# Antibody Fv design against SecB

The target was preprotein translocase subunit SecB from Companilactobacillus.

Target sequence: MNTEQNKSILEFTNPVLKRAIFQPNPKFDKKNSKNIKMNLKTSNSGIDTKLEYHSSDVVLTVTNISSDDSLSSNEDPFVLIVSMAARFRWPESTPKDVEESFVRTNAPSLLLSYIRPLVSNITGLSEFGIQNIPFIDFTNSIED

Starting Fv, numbered sequentially along each chain: VH: DVQLQESGPSLVKPSQTLSLTCSVTGDSITRGGWSWIRKFPGNRLEYMGYVSYFGFPYYNPSLKSRISITRDTSKNQYYLDLNSVTTEDTATYYCANEHFEYWGQGTLVTVSA VL: DIVLTQSPATLSVTPGNSVSLSCRASQSVDFYLHWYQQKSHESPRLLIKFFLLRDSGIPSRFSGSGSGTDFTLSINSVETEDFGMYFCQQDDSLPYTFGGGTKLEIK

Predicted starting complex, target first:
């Protein structure tokens, strides 16, 4: 299979790392530890229609922190924050519902494919053990 | 060791365009996004917008298309243009990186007749 | 736009005492809340990022806490170099916004 022959209409720039923070919690106490949960957030710059194609900057952020927890908690072994971004583009003739899916579903899914190995490597090199992000269904966030 | 420095006029007349330059040293502006922020008399800060890592702008809707943010990667500079200024645009203008970790020194721009 | 409301507007304190500064968001900003210090004639300085992480070189007497819409900057044993303006800032949603500030002044 030749990649030019099966190229998707959704194109993207090489993803870039915007933030990578890993900070061990000096107050961590194994007696009070909780399961590590990863939270994901997407954002975008809106859809730019000024060119012969439509485009948007899309960012995906993965973190284990929550507004209900703080680093001062002795239950969290570390703080991890990873953000990656790319500019996505597609033909201006693309139906509106499809282009919203590109921005809200396909782009985040692609960015996650770059974030997963980074999170695995960072946490796997730590004293706290490897953390792997499961499959994520971004289609549910679009419908709400 | 990234450093940002604003330059441009300190006095602009009403109805004119305010044009500022941010010169970045210690890193390439192609390696990140870059913002403009202003601080009004009375200590109110307003985020004006950015030019992204990919060279595309975002503008605060409050500026109603009066604003333009561009960059010149060959000069390692990015720019603010604010059209049709009034005395209400008198402020200290800052350039900063996308995450507001590095700020320029700020430049006071006064808009008066 | 997300409105960040800081209180009190002015806080007078004797050096050595501890203080807490409040920032309330008009809707959840999740963990995207940051704190800045600005002294007279200086640029803003990042203190606390993501509501709880001290930036590099920030003294341990500064700490942050909060939950979604309610955030606190705490300064234990205020020192004379700490007087100035303090701002919270959110980058959860565009346009990014700043709080109105709290002036920390010597009593």
């Amino acid at each position: 299979m030749n990649t030019e022959q099966n190229k998707s209409i959704l194109e993207f720039t090489n993803p870039v790392l915007k933030r990578a923070i890993f900070q061990p919690n000096p107050k961590f106490d194994k007696k009070n530890s909780k399961n590590i949960k990863m939270n994901l957030k997407t954002s975008n710059s809106g859809i730019d229609t000024k060119l012969e194609y439509h485009s948007s900057d899309v960012v995906l952020t993965v973190t284990n922190i929550s507004s209900d927890d703080s680093l001062s908690s002795n239950e969290d072994p570390f703080v991890l924050i990873v953000s990656m971004a790319a500019r996505f583009r597609w033909p201006e003739s693309t139906p509106k519902d499809v282009e919203e899916s590109f921005v809200r579903t396909n782009a985040p899914s692609l960015l996650l494919s770059y974030i997963r190995p980074l999170v695995s490597n960072i946490t796997g090199l730590s004293e706290f053990g490897i953390q792997n992000i499961p499959f994520i269904d971004f289609t549910n966030s679009i419908e709400d | 060791d990234v450093q940002l420095q604003e330059s441009g006029p300190s006095l602009v007349k009403p109805s004119q365009t305010l044009s500022l330059t941010c010169s970045v040293t210690g890193d390439s502006i192609t390696r990140g996004g870059w913002s403009w922020i202003r601080k009004f008399p009375g200590n109110r800060l307003e985020y004006m917008g950015y030019v992204s890592y990919f060279g595309f702008p975002y503008y605060n809707p409050s500026l109603k298309s009066r604003i333009s943010i561009t960059r010149d990667t060959s000069k390692n500079q990015y720019y603010l243009d604010l059209n049709s200024v009034t005395t209400e645009d008198t402020a200290t203008y800052y350039c900063a990186n996308e995450h507001f970790e590095y700020w320029g020194q700020g430049t006071l721009v006064t808009v008066s007749a | 736009d997300i409105v960040l409301t800081q209180s009190p507007a002015t806080l007078s304190v004797t050096p050595g005492n501890s203080v807490s500064l409040s920032c309330r968001a008009s809707q959840s900003v999740d963990f995207y809340l940051h704190w800045y210090q600005q002294k007279s004639h200086e640029s803003p300085r990042l203190l606390i990022k993501f509501f709880l992480l001290r930036d590099s070189g920030i003294p341990s007497r500064f700490s942050g806490s909060g939950s979604g819409t309610d955030f606190t900057l705490s300064i234990n044993s205020v020192e004379t170099e700490d007087f100035g303006m303090y701002f919270c800032q959110q980058d959860d949603s565009l346009p990014y916004t700043f709080g109105g500030g709290t002036k920390l002044e010597i009593k």

All structures here were modeled, so every effect on binding is a prediction, not a measurement.

## Around the target's R19, R87 and K41

The first trial changed light-chain D to E at position 91, in CDR-L3, and came out ahead in the prediction. Both residues formed a salt bridge with the target's R19. Glutamate is one carbon longer and may have reached the arginine more comfortably. This design became the running best.

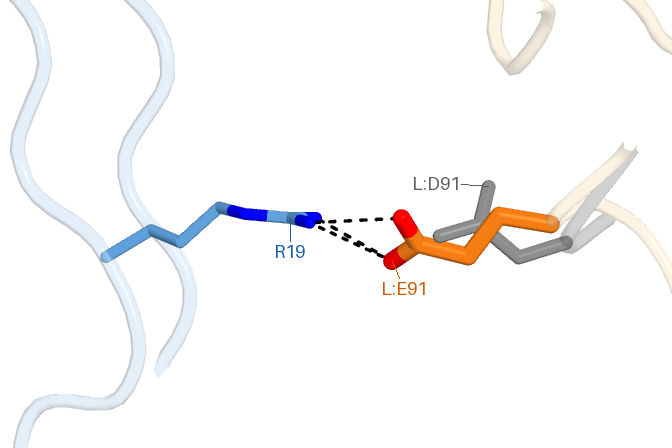
Light-chain D to E at position 91 beside R19, with the old side chain gray, the new one orange and target residues blue. The close-ups each come from a single predicted structure, whose polar contacts are dashed; some don't hold up in repeat predictions, and the text doesn't count them.

Heavy-chain F to S at position 56, in CDR-H2, left the prediction about level and was not kept. The ring had rested against the target's R87, whereas serine hydrogen-bonded to it, and heavy-chain F54 lost contact with the target's T13. The polar bond may have offset the lost packing.

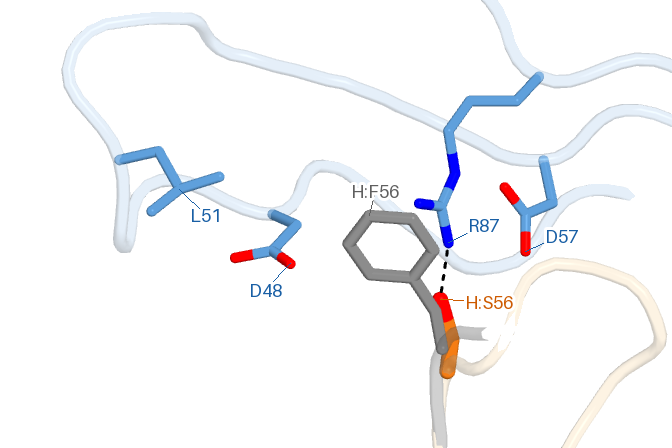
Heavy-chain F to S at position 56, with the target's D48, L51, D57 and R87.

With light-chain D to F at position 92, the prediction again hardly moved, and the running best stood. A salt bridge to the target's K41 gave way to packing and a backbone hydrogen bond with that lysine, suggesting that a negative charge was not essential here.

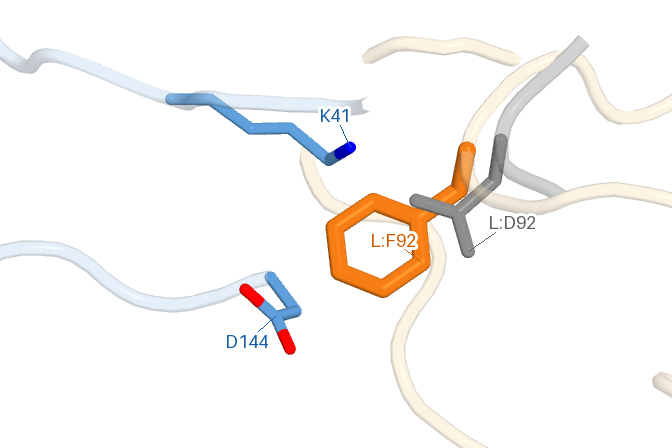
Light-chain D to F at position 92, with the target's K41 and D144.

Two light-chain edits came next, H to F at position 34 and L to I at position 52. The pair finished even with the running best and was dropped. Either residue at 34 only grazed the target's R19, and isoleucine preserved leucine's hydrophobic contact with the target's L71.

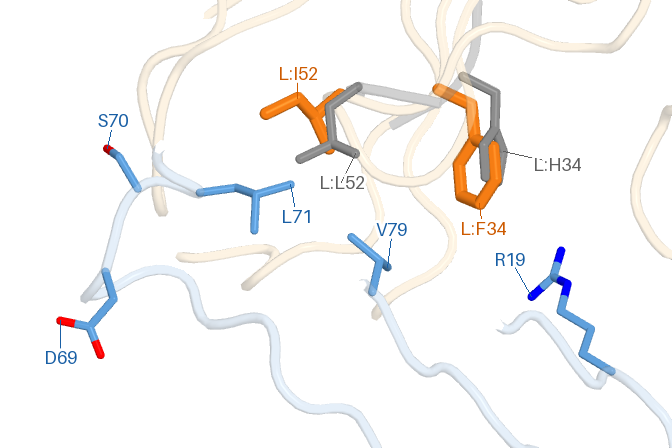
Light-chain H to F at position 34 and L to I at position 52, with the target's R19, S70, L71 and V79.

## The target's K18 and the surface around D57

One trial combined heavy-chain E to K at position 98 with light-chain D to E at position 30 and D to I at position 92. It fell far behind in the prediction, and no reliable bound arrangement emerged. Previously, heavy-chain E98 and light-chain D92 had formed salt bridges with the target's K18 and K41, while light-chain D30 had brushed its S67. Putting a lysine opposite K18 could have caused repulsion, but that edit was not tested alone.

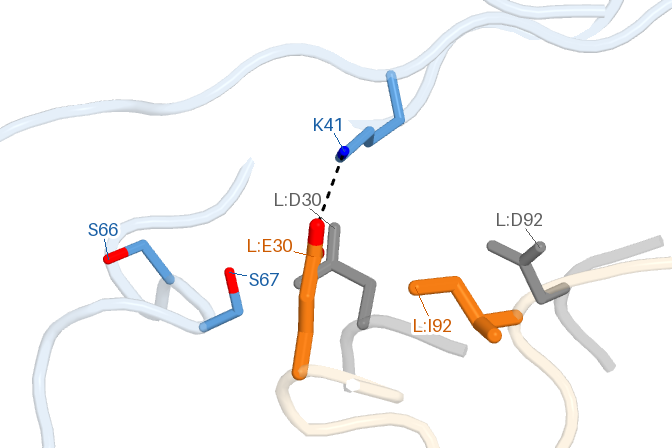
Light-chain D to E at position 30 and D to I at position 92, with the target's K41, S66 and S67.

Heavy-chain F to Y at position 54, in CDR-H2, also came out far behind. Phenylalanine had nestled among the target's T13, V16, D57, A85, A86 and R87. Tyrosine gained a hydrogen bond to T13 but lost V16, D57 and A85. The site probably had too little room for the hydroxyl, which shifted the ring.

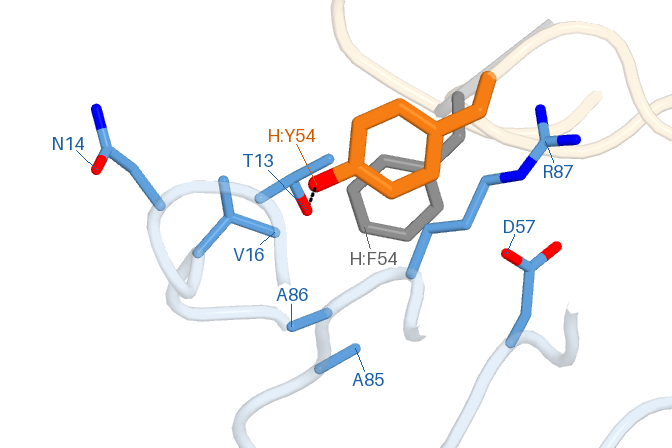
Heavy-chain F to Y at position 54, with the target's T13, V16, D57, A85, A86 and R87.

Heavy-chain S to I at position 52 and E to P at position 98 were tried with light-chain F to L at position 51. The prediction put this variant far behind, and its placement on the target was uncertain. The heavy-chain edits removed the groups that had hydrogen-bonded to the target's D57 and paired with its K18. Light-chain F51 had only skimmed the target's I65, S66 and D69. The polar losses were a plausible cause, though the edits could not be separated.

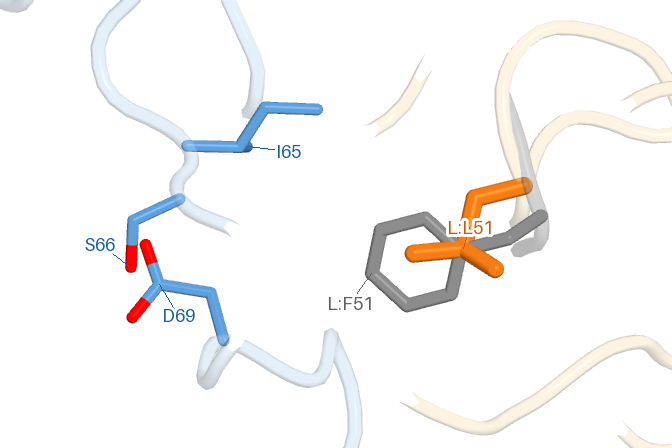
Light-chain F to L at position 51, overlaid on the earlier design's pose, with the target's I65, S66 and D69.

## The aromatic residues of the CDR loops

The next trial made heavy-chain Y to R at position 53, plus light-chain D to R at position 30 and F to V at position 51. It trailed by a wide margin in the prediction. Heavy-chain R53 kept tyrosine's contact with the target's V16, while light-chain V51 made no lasting contact. Light-chain R30 brought a positive charge close to the target's K41, which lost its salt bridge to light-chain D92 but gained a backbone hydrogen bond with light-chain E91. Repulsion at K41 may have contributed.

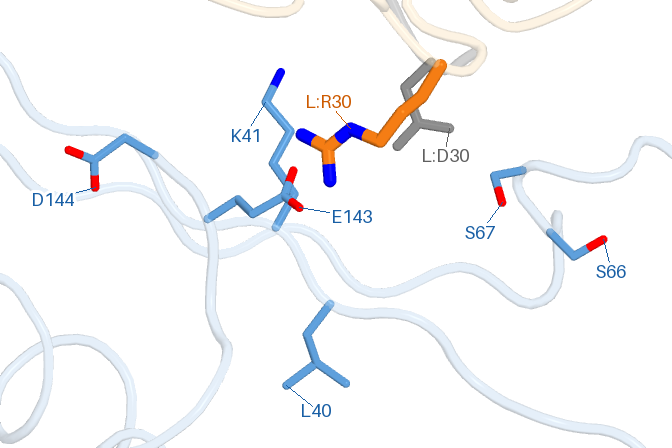
Light-chain D to R at position 30, with the target's L40, K41, S66 and S67.

Light-chain F to Y at position 31, Y to L at position 32 and F to G at position 50 together landed far behind, with no dependable model of the complex. On the target, F31 had covered T61, T63 and I65, Y32 had leaned on K41, and F50 had lain across R19, I21 and I81. Glycine has no side chain to fill that last, partly hydrophobic patch, making it a likely but unproven contributor.

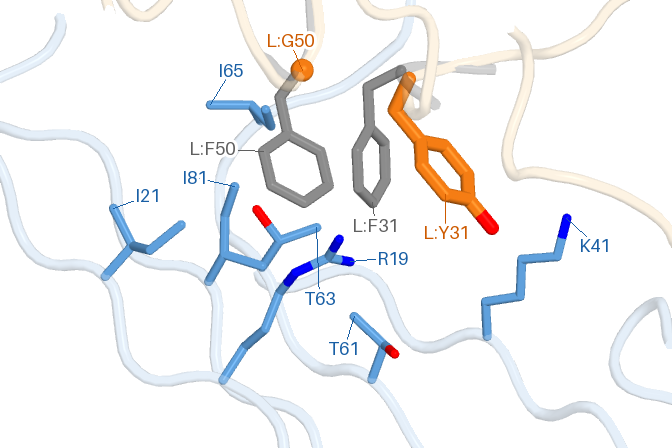
Light-chain F to Y at position 31 and F to G at position 50, overlaid on the earlier design's pose, with the target's R19, I21, T61, T63, I65 and I81.

Heavy-chain F to M at position 56 came out far behind in the prediction. Methionine retained the contact with the target's R87 and also reached D48 and D57. These contacts did not explain the drop, and since serine had been tolerated, neither did the loss of the ring alone.

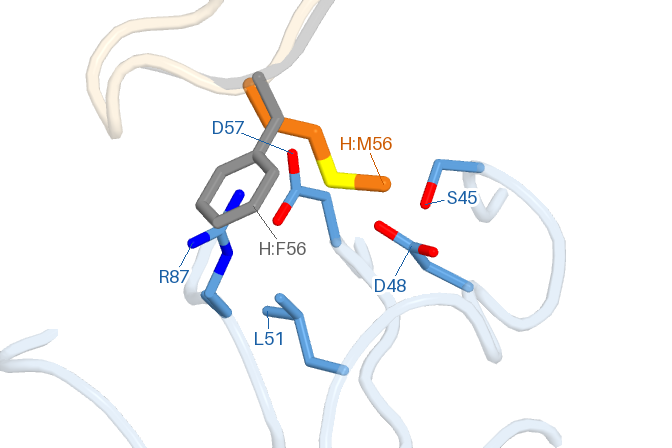
Heavy-chain F to M at position 56, with the target's D48, D57 and R87.

Pairing light-chain Y to Q at position 32 with H to W at position 34, both in CDR-L1, moved the design ahead and made it the running best. Glutamine touched the target's K41 more lightly than tyrosine had, and tryptophan, like histidine, only grazed R19. In the framework, light-chain F71 gained contact with the target's S67. The light chain may have settled differently, but neither edit could be credited alone.

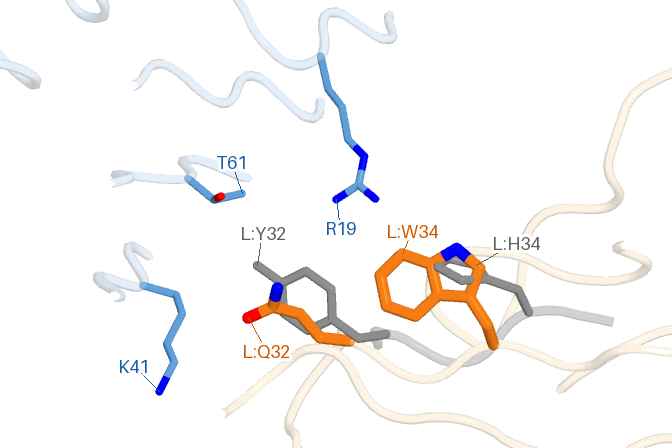
Light-chain Y to Q at position 32 and H to W at position 34, with the target's R19, K41 and T61.

## Along the target's V16, K18 and R19

Heavy-chain Y to V at position 53 made little difference to the prediction and was not adopted. The shorter valine gave up steady contact with the target's V16, so the tyrosine had apparently contributed little.

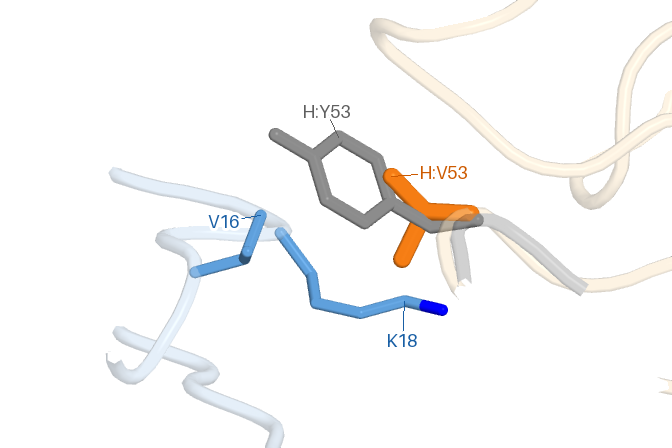
Heavy-chain Y to V at position 53, with the target's V16 and K18.

Heavy-chain Y to V at position 53 was then combined with heavy-chain H to F at position 99 and light-chain W to H at position 34. This set came out ahead and became the running best. In CDR-H3, histidine had touched and hydrogen-bonded to the target's R19, whereas phenylalanine lay against both K18 and R19. Heavy-chain V53 brushed the target's V16, light-chain H34 had no stable contact, and light-chain D92 added a backbone hydrogen bond to its K41. An aromatic ring suits the long stems of lysine and arginine, so F99 may have helped, though it was never tested alone.

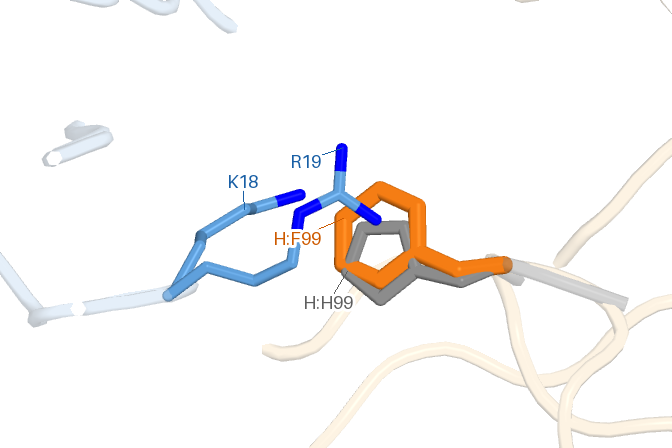
Heavy-chain H to F at position 99, with the target's K18 and R19.

Heavy-chain Y to R at position 50 and E to Y at position 98, together with light-chain F to I at position 31, ended far behind in the prediction. Heavy-chain R50 turned a faint contact with the target's D57 into a salt bridge, but Y98 replaced the K18 salt bridge with packing alone. Light-chain I31 kept the target's T63 and I65 and gained S66, but lost K41 and T61. Light-chain D30 also lost hydrogen bonds to the target's S66 and S67. Together, these losses apparently outweighed the gains.

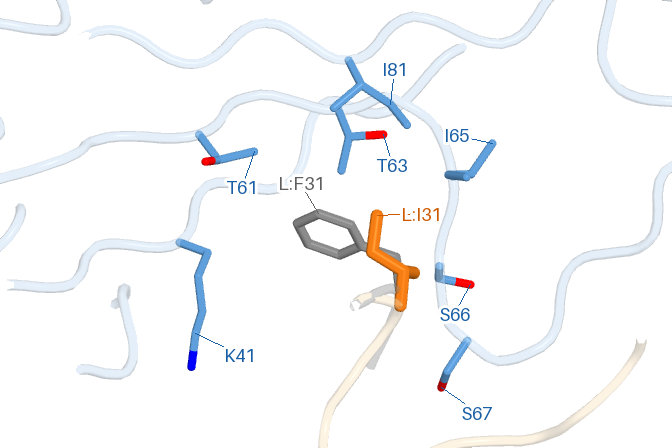
Light-chain F to I at position 31, with the target's K41, T61, T63, I65 and S66.

## The complete interface

The best design came from the thirteenth trial and stood far ahead of the start, with a confidently predicted interface. It carried heavy-chain V53 and F99 and light-chain Q32 and E91, with light-chain position 34 back at histidine.

Final sequence: VH: DVQLQESGPSLVKPSQTLSLTCSVTGDSITRGGWSWIRKFPGNRLEYMGYVSVFGFPYYNPSLKSRISITRDTSKNQYYLDLNSVTTEDTATYYCANEFFEYWGQGTLVTVSA VL: DIVLTQSPATLSVTPGNSVSLSCRASQSVDFQLHWYQQKSHESPRLLIKFFLLRDSGIPSRFSGSGSGTDFTLSINSVETEDFGMYFCQQEDSLPYTFGGGTKLEIK

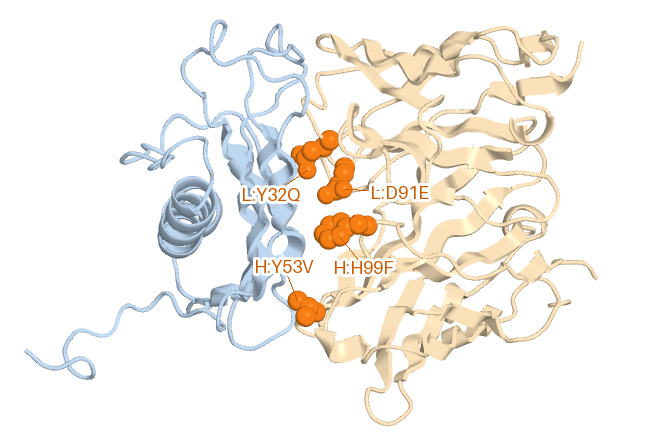
The whole final complex, with the target pale blue, the binder pale orange and side chains that differ from the start as orange spheres.

The predictions favored acidic partners for the target's basic strand residues: heavy-chain E98 for K18 and light-chain E91 for R19. Light-chain D92 paired with K41 but was replaceable by phenylalanine. Phenylalanines carried much of the packing, with heavy-chain F54 in the site around the target's A85, heavy-chain F99 along K18 and R19, light-chain F31 over T63 and I65, and light-chain F50 over I21 and I81. Small polar side chains supplied hydrogen bonds, from heavy-chain S52 to the target's D57 and from light-chain D30 to its S66 and S67.

The clearest things to avoid were tyrosine at heavy-chain 54 and methionine at heavy-chain 56. The predictions also disfavored replacing heavy-chain E98, light-chain F31 or light-chain F50, and placing positive charge near the target's K18 or K41, although that evidence came only from combined edits.